Designing a minibinder against a thymidylate kinase

A protein surface that mixes oily and charged side chains poses a chemical problem. Burying hydrocarbon releases ordered water, but burying a polar group costs energy unless it finds a new partner. The site here, a stretch of helices and loops on thymidylate kinase from an unclassified Candidatus Melainabacteria, has both kinds of chemistry close together.

Target sequence: MYFITFEGIDGSGKTTQIDLLKKHFSGRKDVIFTANPGETQLGKELRKILLHRNDLKLSEINEMFLFFTGIQDNYEKVILPAISQEKNVLCDRYYDSTIAYQGFGRRLDINKILKLVEVTALPEPNLTILFRIDFDVFLERAEKKASKDKIESSKSQFYKSVISGYDELAKIHKNRYVVLDGLRPIELLHKQVIEVLKDRLNIC

The starting binder has 75 residues: QSFADFFRSSGNDYSFFEAFLIAIGEVVALVIKPGSDSDDIRELFELLEKIYFDDDEEAMPEFMELFERIQRRRQ

This is the structural model for those sequences.
């Protein structure tokens, strides 16, 4: 049974593709969907803190701690039991998001993030599907969605670094990464995702 | 079970980083409960940052003392 993760920057089309996969596998009892953050009860509380507890004035490091806590809880309560019951797990974001956003984007020490993964014994996914777009495409989609607010230069550098981080992860982990073009029309990209799951893992 | 109890009772085989992850979980548990003092919670997270990123061994006893003090205050 396989552990599959889905990654991509905001606006990459990832959420749309996951929603389509949920419809495609509707009624299947051997396929489980989960997400980070926010899937477990603890993950839901962590999400509320991250969105609404600005009074805590959390540092970037402490936000990383909260994300990671949610990932660990989801692994222990959802992912590991499902795999043990011979179910395939389709997981929206995993510790690769922490490396891309907190490591590359926020410039936190990536080696310490990797040490955290090691000591918690979080498993490497069998397959990671990365929905990739260039920064210019990201910017165009973000400005259309956010009702014309211009993205600041510092935020631009952050998102450029996140994209570069995913590119580096895909290069390092060629064995488990499949990179898909987030610019493809929604239906063609969905067919491509289905083909990847079928051809790589015989999930159909 | 508190971080202090966990570390003492299971300190046979747990690494520093495993105890650190449990400490993160205990702080999170405090944050989600009503009535948490924002300044206390911020100080706990600052101590965790020192423990993890600065390798500050003296920050761990400070964390434990503050955490236990907060727990007593909430009873």
């Amino acid at each position: 049974m396989y552990f599959i993760t889905f990654e991509g920057i905001d606006g990459s089309g990832k959420t749309t593709q996951i929603d389509l996969l949920k419809k495609h596998f509707s009624g299947r009892k051997d396929v489980i969907f989960t997400a980070n953050p926010g899937e477990t009860q603890l993950g839901k509380e962590l999400r509320k803190i991250l969105l609404h507890r600005n009074d805590l004035k959390l540092s970037e490091i402490n936000e990383m701690f909260l994300f990671f806590t949610g990932i660990q809880d989801n692994y222990e309560k959802v992912i590991l039991p499902a795999i043990s019951q011979e179910k395939n797990v389709l997981c929206d974001r995993y510790y690769d998001s922490t490396i891309a956003y907190q490591g590359f984007g926020r410039r936190l020490d990536i080696n310490k993030i990797l040490k955290l993964v090691e000591v918690t014994a979080l498993p490497e996914p069998n397959l990671t599907i990365l929905f990739r777009i260039d920064f210019d495409v990201f910017l165009e989609r973000a400005e259309k969605k956010a009702s014309k607010d211009k993205i600041e230069s510092s935020k631009s550098q952050f998102y450029k670094s996140v994209i570069s981080g995913y590119d580096e992860l895909a290069k390092i982990h060629k064995n488990r990464y499949v990179v898909l073009d987030g610019l493809r029309p929604i239906e063609l990209l969905h067919k491509q995702v289905i083909e990847v799951l079928k051809d790589r893992l015989n999930i159909c | 079970q508190s971080f202090a109890d966990f570390f003492r009772s299971s300190g046979n085989d747990y690494s520093f980083f495993e105890a650190f992850l449990i400490a993160i979980g205990e702080v999170v548990a405090l944050v989600i409960k009503p009535g948490s003092d924002s300044d206390d919670i911020r100080e706990l997270f600052e101590l965790l940052e020192k423990i993890y990123f600065d390798d500050d061994e003296e920050a761990m006893p400070e964390f434990m003392e503050l955490f236990e003090r907060i727990q007593r205050r909430r009873q």

Every structure and outcome below is computed from models of the complex, and none is measured. Each variant is compared with the template, meaning the best design so far. The first template is the starting binder, which the models cannot place reliably on the target.

1. Q: What happens when the binder's valine 31 goes to methionine and its arginine 42 to alanine? A: The pair is predicted to be harmful. One mutation lengthens an oily side chain in helix 2, and the other removes a charge from helix 3. Neither design has a trustworthy position on the target, so contacts cannot explain the loss.

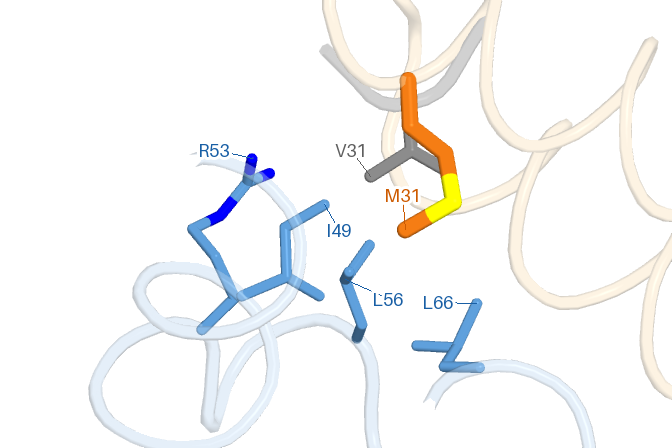
Valine 31 to methionine with the target's Ile49, Arg53, Leu56 and Leu66, showing the old side chain in gray, the new one in orange and target residues in blue. Each close-up shows one of several predicted models, with close polar atoms joined by dashes; the text counts only contacts that most of the models share.

2. Q: What about serine 38 to aspartate, in binder helix 3? A: The prediction is that it is harmful. A small hydroxyl gives way to a negative charge, and the binder's placement stays uncertain.

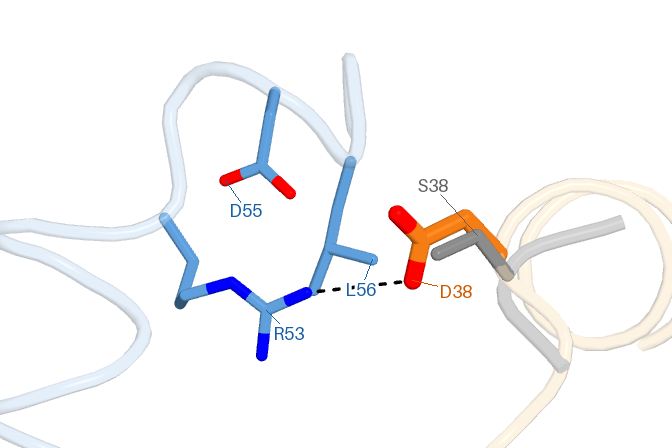
Serine 38 to aspartate, with the target's Arg53, Asp55 and Leu56.

3. Q: How does the binder fare with arginine 42 to glutamate? A: This charge reversal is predicted to be harmful. With no dependable model of either complex, the result cannot be traced to a particular contact.

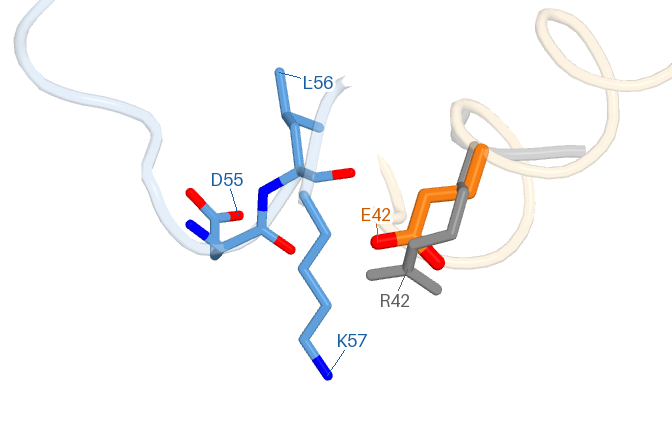
Arginine 42 to glutamate, with the target's Asp55, Leu56 and Lys57.

4. Q: And serine 38 to arginine? A: It is also predicted to be harmful, and the docking remains unresolved. Both charges have now done worse than serine here, so a simple preference for one sign seems unlikely.

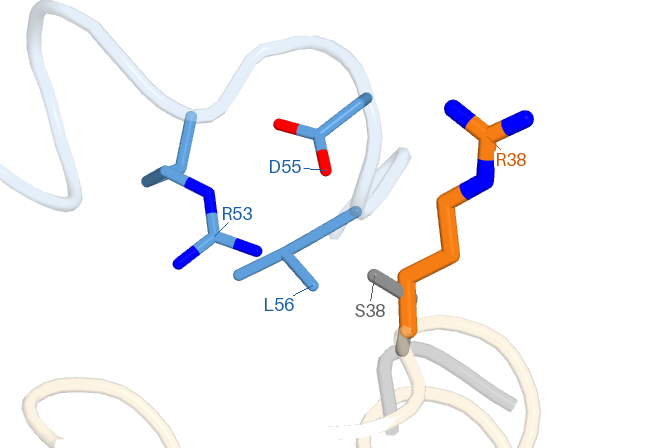
Serine 38 to arginine, with the target's Arg53, Asp55 and Leu56.

5. Q: What does phenylalanine 20 to leucine do in binder helix 2? A: It is predicted to be helpful, and this variant becomes the template. The binder now takes up a definite position, although Leu20 makes no consistent contact with the target. The smaller side chain may let the helices settle more comfortably, but the contacts do not show this.

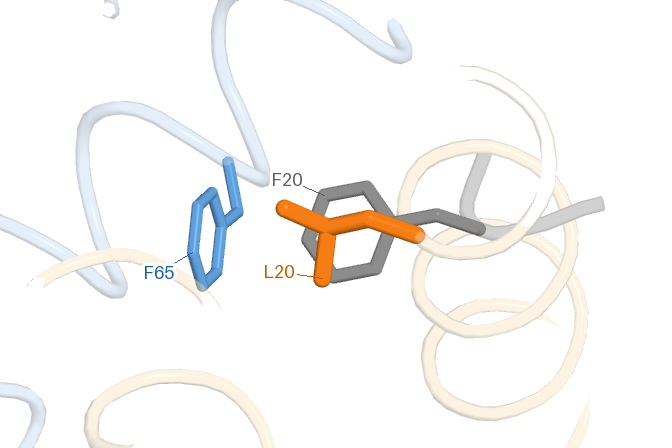
Phenylalanine 20 to leucine, with the target's Phe65.

6. Q: What follows from leucine 21 to tyrosine together with tyrosine 52 to phenylalanine? A: The combination is predicted to be helpful, and both mutations enter the template. In helix 2, Leu21 lay against the target's Leu116, Val119 and Thr120, while Tyr21 keeps Thr120 and reaches Gln72. In helix 3, Phe52 gives up the target's Ile61 but retains Met64, Phe65, Lys112 and Leu116, along with a hydrogen bond from its own backbone to Lys112. The binder's Phe45 loses its backbone hydrogen bond to the target's Asn62. Shedding a hydroxyl in the oily setting around position 52 plausibly helps, but neither mutation can be credited alone.

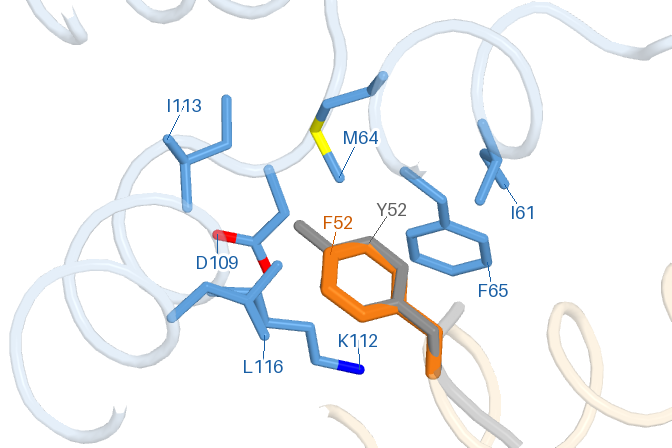
Tyrosine 52 to phenylalanine, with target residues including Ile61, Met64, Phe65, Lys112 and Leu116.

7. Q: What is the effect of phenylalanine 53 to leucine, in binder helix 3? A: The models predict a helpful change, and the template takes it up. Phe53 touched the target's Ile61 and Leu108. Leu53 keeps Ile61 and the backbone hydrogen bond to the target's Lys112. A lost contact does not explain a gain, though the smaller side chain may fit with less strain.

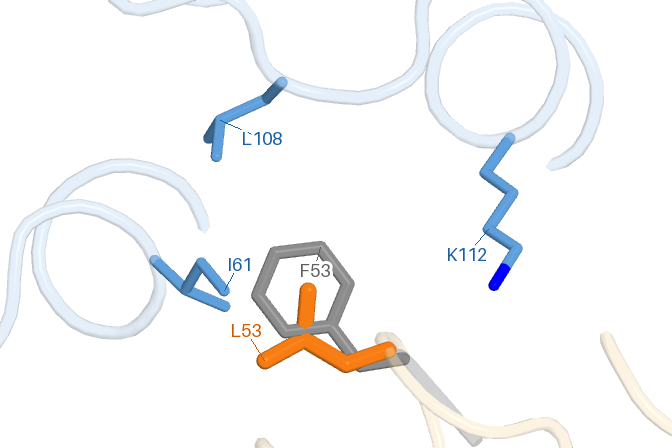
Phenylalanine 53 to leucine, with the target's Ile61, Leu108 and Lys112.

8. Q: How do phenylalanine 45 to glutamine and leucine 48 to arginine fare together? A: They are predicted to be very harmful. In the template, these helix 3 residues rest on the target, Phe45 on Leu58 and Asn62, and Leu48 on Phe65. With both made polar, the binder can no longer be placed reliably. Lost hydrophobic burial is the likely cause, though each mutation's share is unknown.

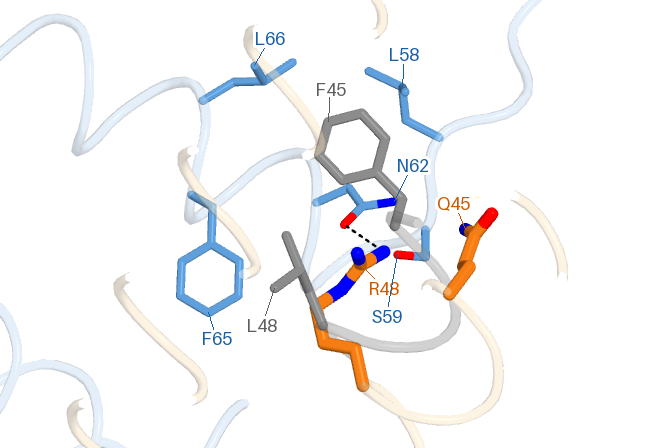
Phenylalanine 45 to glutamine and leucine 48 to arginine, with the target's Leu58, Ser59, Asn62, Phe65 and Leu66.

9. Q: What comes of the binder's tyrosine 21 to phenylalanine? A: The swap is predicted to be harmless but no real gain, so Tyr21 stays. Phe21 keeps the target's Gln72 and Thr120 and adds Phe68. The ring appears to do the work here, with the hydroxyl optional.

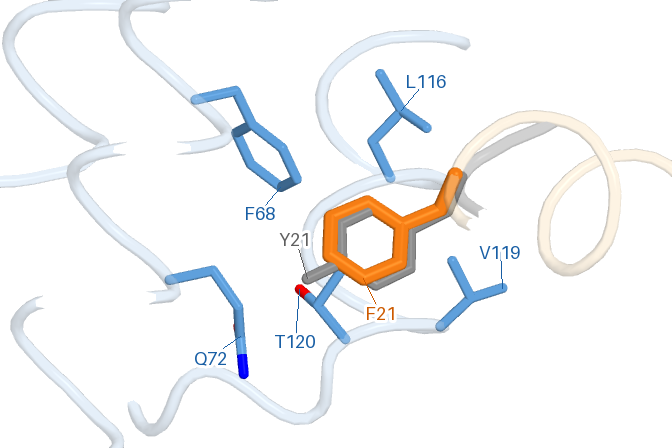
Tyrosine 21 to phenylalanine, with the target's Phe68, Gln72, Leu116, Val119 and Thr120.

10. Q: What about the binder's leucine 48 to phenylalanine? A: This one is predicted to be very harmful. Leu48 nestles against the target's Phe65, whereas with Phe48 the complex loses its defined arrangement. Both side chains are hydrophobic, so size or shape probably matters too.

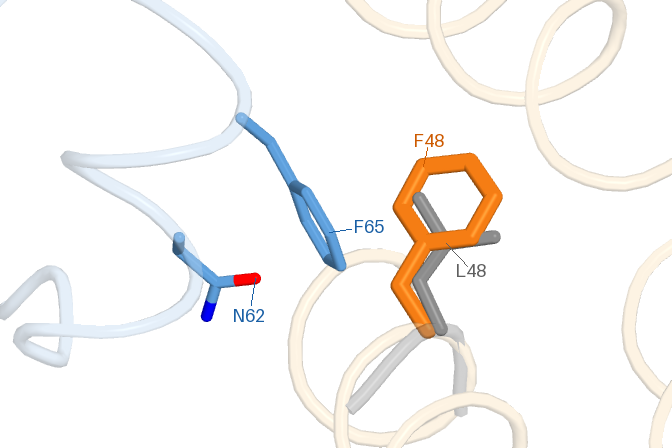
Leucine 48 to phenylalanine, with the target's Asn62 and Phe65.

11. Q: What does isoleucine 41 to glutamate do in binder helix 3? A: It is predicted to be helpful and joins the template. Ile41 leaned on the target's Leu56, while Glu41 forms a salt bridge with the target's Arg53, despite the like charge of the target's Asp55 nearby. The binder's Phe45 picks up Leu56 and regains its backbone hydrogen bond to Asn62, and its Val28 meets the target's Leu46. The binder's own Asp55 loses a salt bridge to the target's Lys112. The new charge pair and added packing seem to outweigh the costs.

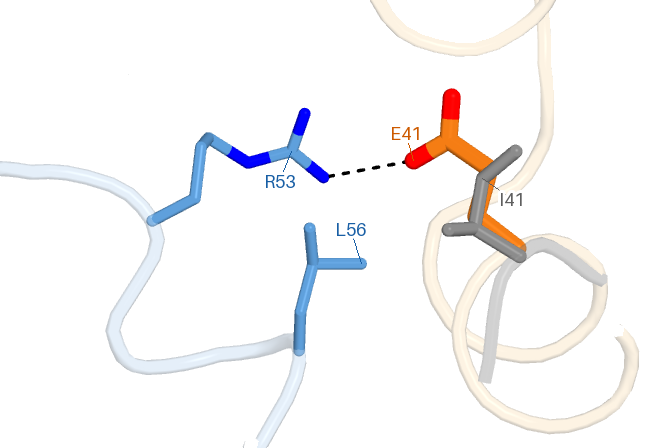
Isoleucine 41 to glutamate, with the target's Arg53 and Leu56.

12. Q: And the binder's arginine 42 to glutamine? A: The predicted effect is harmless, with little change either way, and the template keeps arginine. Arg42 lies along the target's Leu56 and Lys57. Gln42 stays against Lys57 and hydrogen bonds to its backbone, but both it and the binder's Phe45 let go of Leu56. The trade looks even, suggesting that a positive charge is not essential.

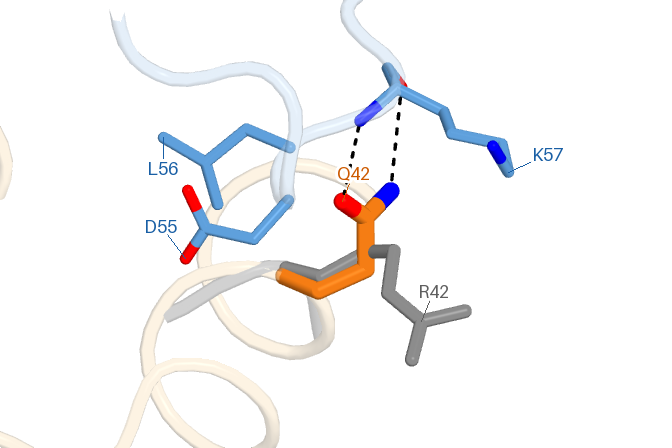
Arginine 42 to glutamine, with the target's Asp55, Leu56 and Lys57.

13. Q: What happens with phenylalanine 17 to alanine plus valine 31 to leucine, both in binder helix 2? A: Together they are predicted to be harmful. Phe17 spans the target's Lys112, Lys115, Leu116 and Val119, but Ala17 reaches only Lys115 and Val119. Leu31 keeps the target's Ile49 and adds Leu56, which the binder's Phe45 loses. The binder's Leu20 gains the target's Phe65, its Tyr21 gains Val119, and its Ile32 shifts from the target's Glu45 to Leu42. Removing the ring is a plausible culprit, but no variant separates the two mutations.

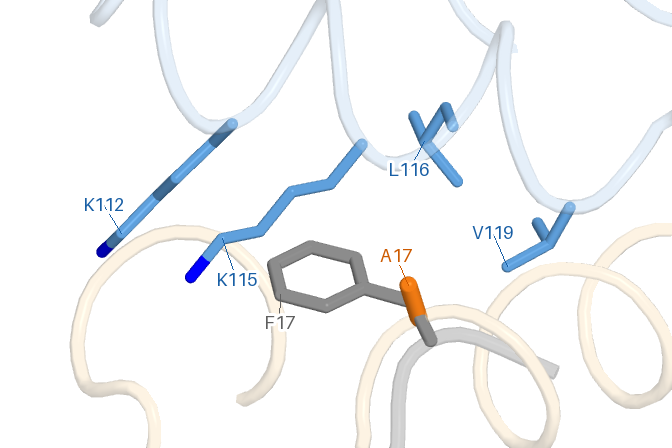
Phenylalanine 17 to alanine, with the target's Lys112, Lys115, Leu116 and Val119.

14. Q: How does the binder fare with leucine 48 to glutamine? A: A very harmful effect is predicted. Glutamine is close to leucine in size, but brings a polar amide to the spot facing the target's Phe65, and the models no longer settle on a complex. Taken with the phenylalanine result, this suggests the position needs both an oily surface and a compact shape.

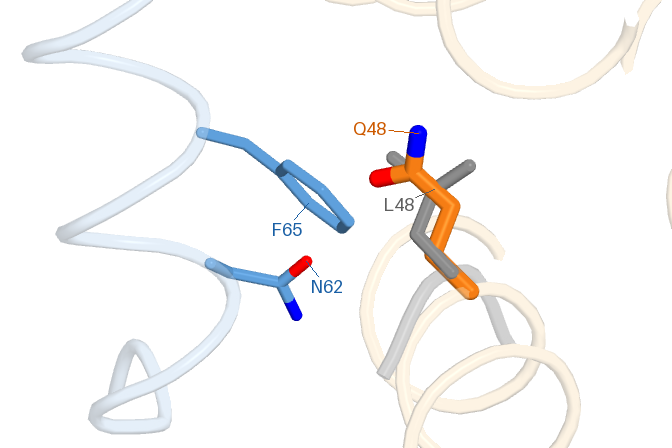
Leucine 48 to glutamine, with the target's Asn62 and Phe65.

15. Q: What is the effect of the binder's serine 38 to glycine? A: It is predicted to be harmful. Both residues only graze the target's Arg53, Asp55 and Leu56. Yet the binder's Glu41 loses its salt bridge to Arg53, Val28 loses Leu46 and Phe45 loses Leu56, while the binder's Asp55 recovers its bridge to the target's Lys112. Glycine may loosen helix 3, though that would not explain the losses with aspartate and arginine.

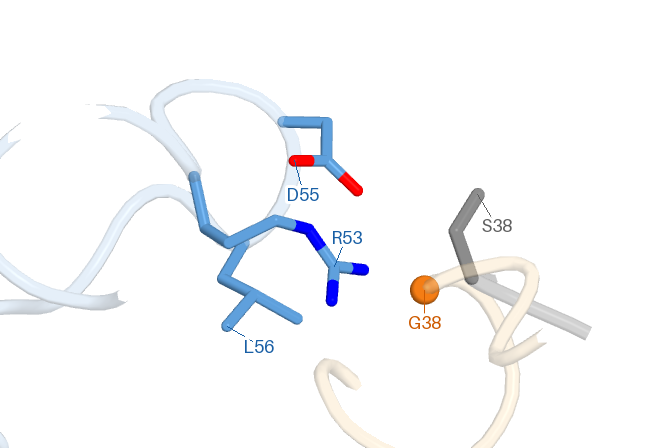
Serine 38 to glycine, with the target's Arg53, Asp55 and Leu56.

The best design overall is variant 11, which carries Leu20, Tyr21, Glu41, Phe52 and Leu53. It is predicted to be a large improvement on the start, with a confidently modelled interface.

Final sequence: QSFADFFRSSGNDYSFFEALYIAIGEVVALVIKPGSDSDDERELFELLEKIFLDDDEEAMPEFMELFERIQRRRQ

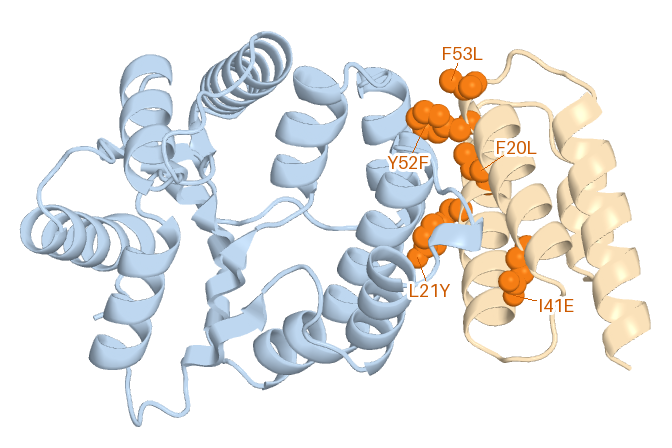
The final complex, with the target in pale blue, the binder in pale orange and side chains that differ from the start as orange spheres.

So what does this target want? The predictions favor a hydrophobic face built from two binder helices. On helix 3, that means Leu48 against the target's Phe65, flanked by two rings: Phe45 on the target's Leu56, Leu58, Asn62 and Leu66, and Phe52 on Ile61, Met64, Phe65, Lys112 and Leu116. On helix 2, Phe17 covers the target's Lys112, Lys115, Leu116 and Val119, and either tyrosine or phenylalanine at 21 meets Gln72 and Thr120. The binder's Ile24, Val28, Val31 and Ile32 extend this face.

Around it, the predictions favor glutamate at binder position 41 to pair with the target's Arg53, arginine or glutamine at 42, and serine at 38, while the binder's Glu49 hydrogen bonds to the target's Ser59. They prefer leucine to phenylalanine at 20 and 53. They argue against glutamate at 42, against a charge or glycine at 38, and most strongly against a polar or bulkier side chain at 48.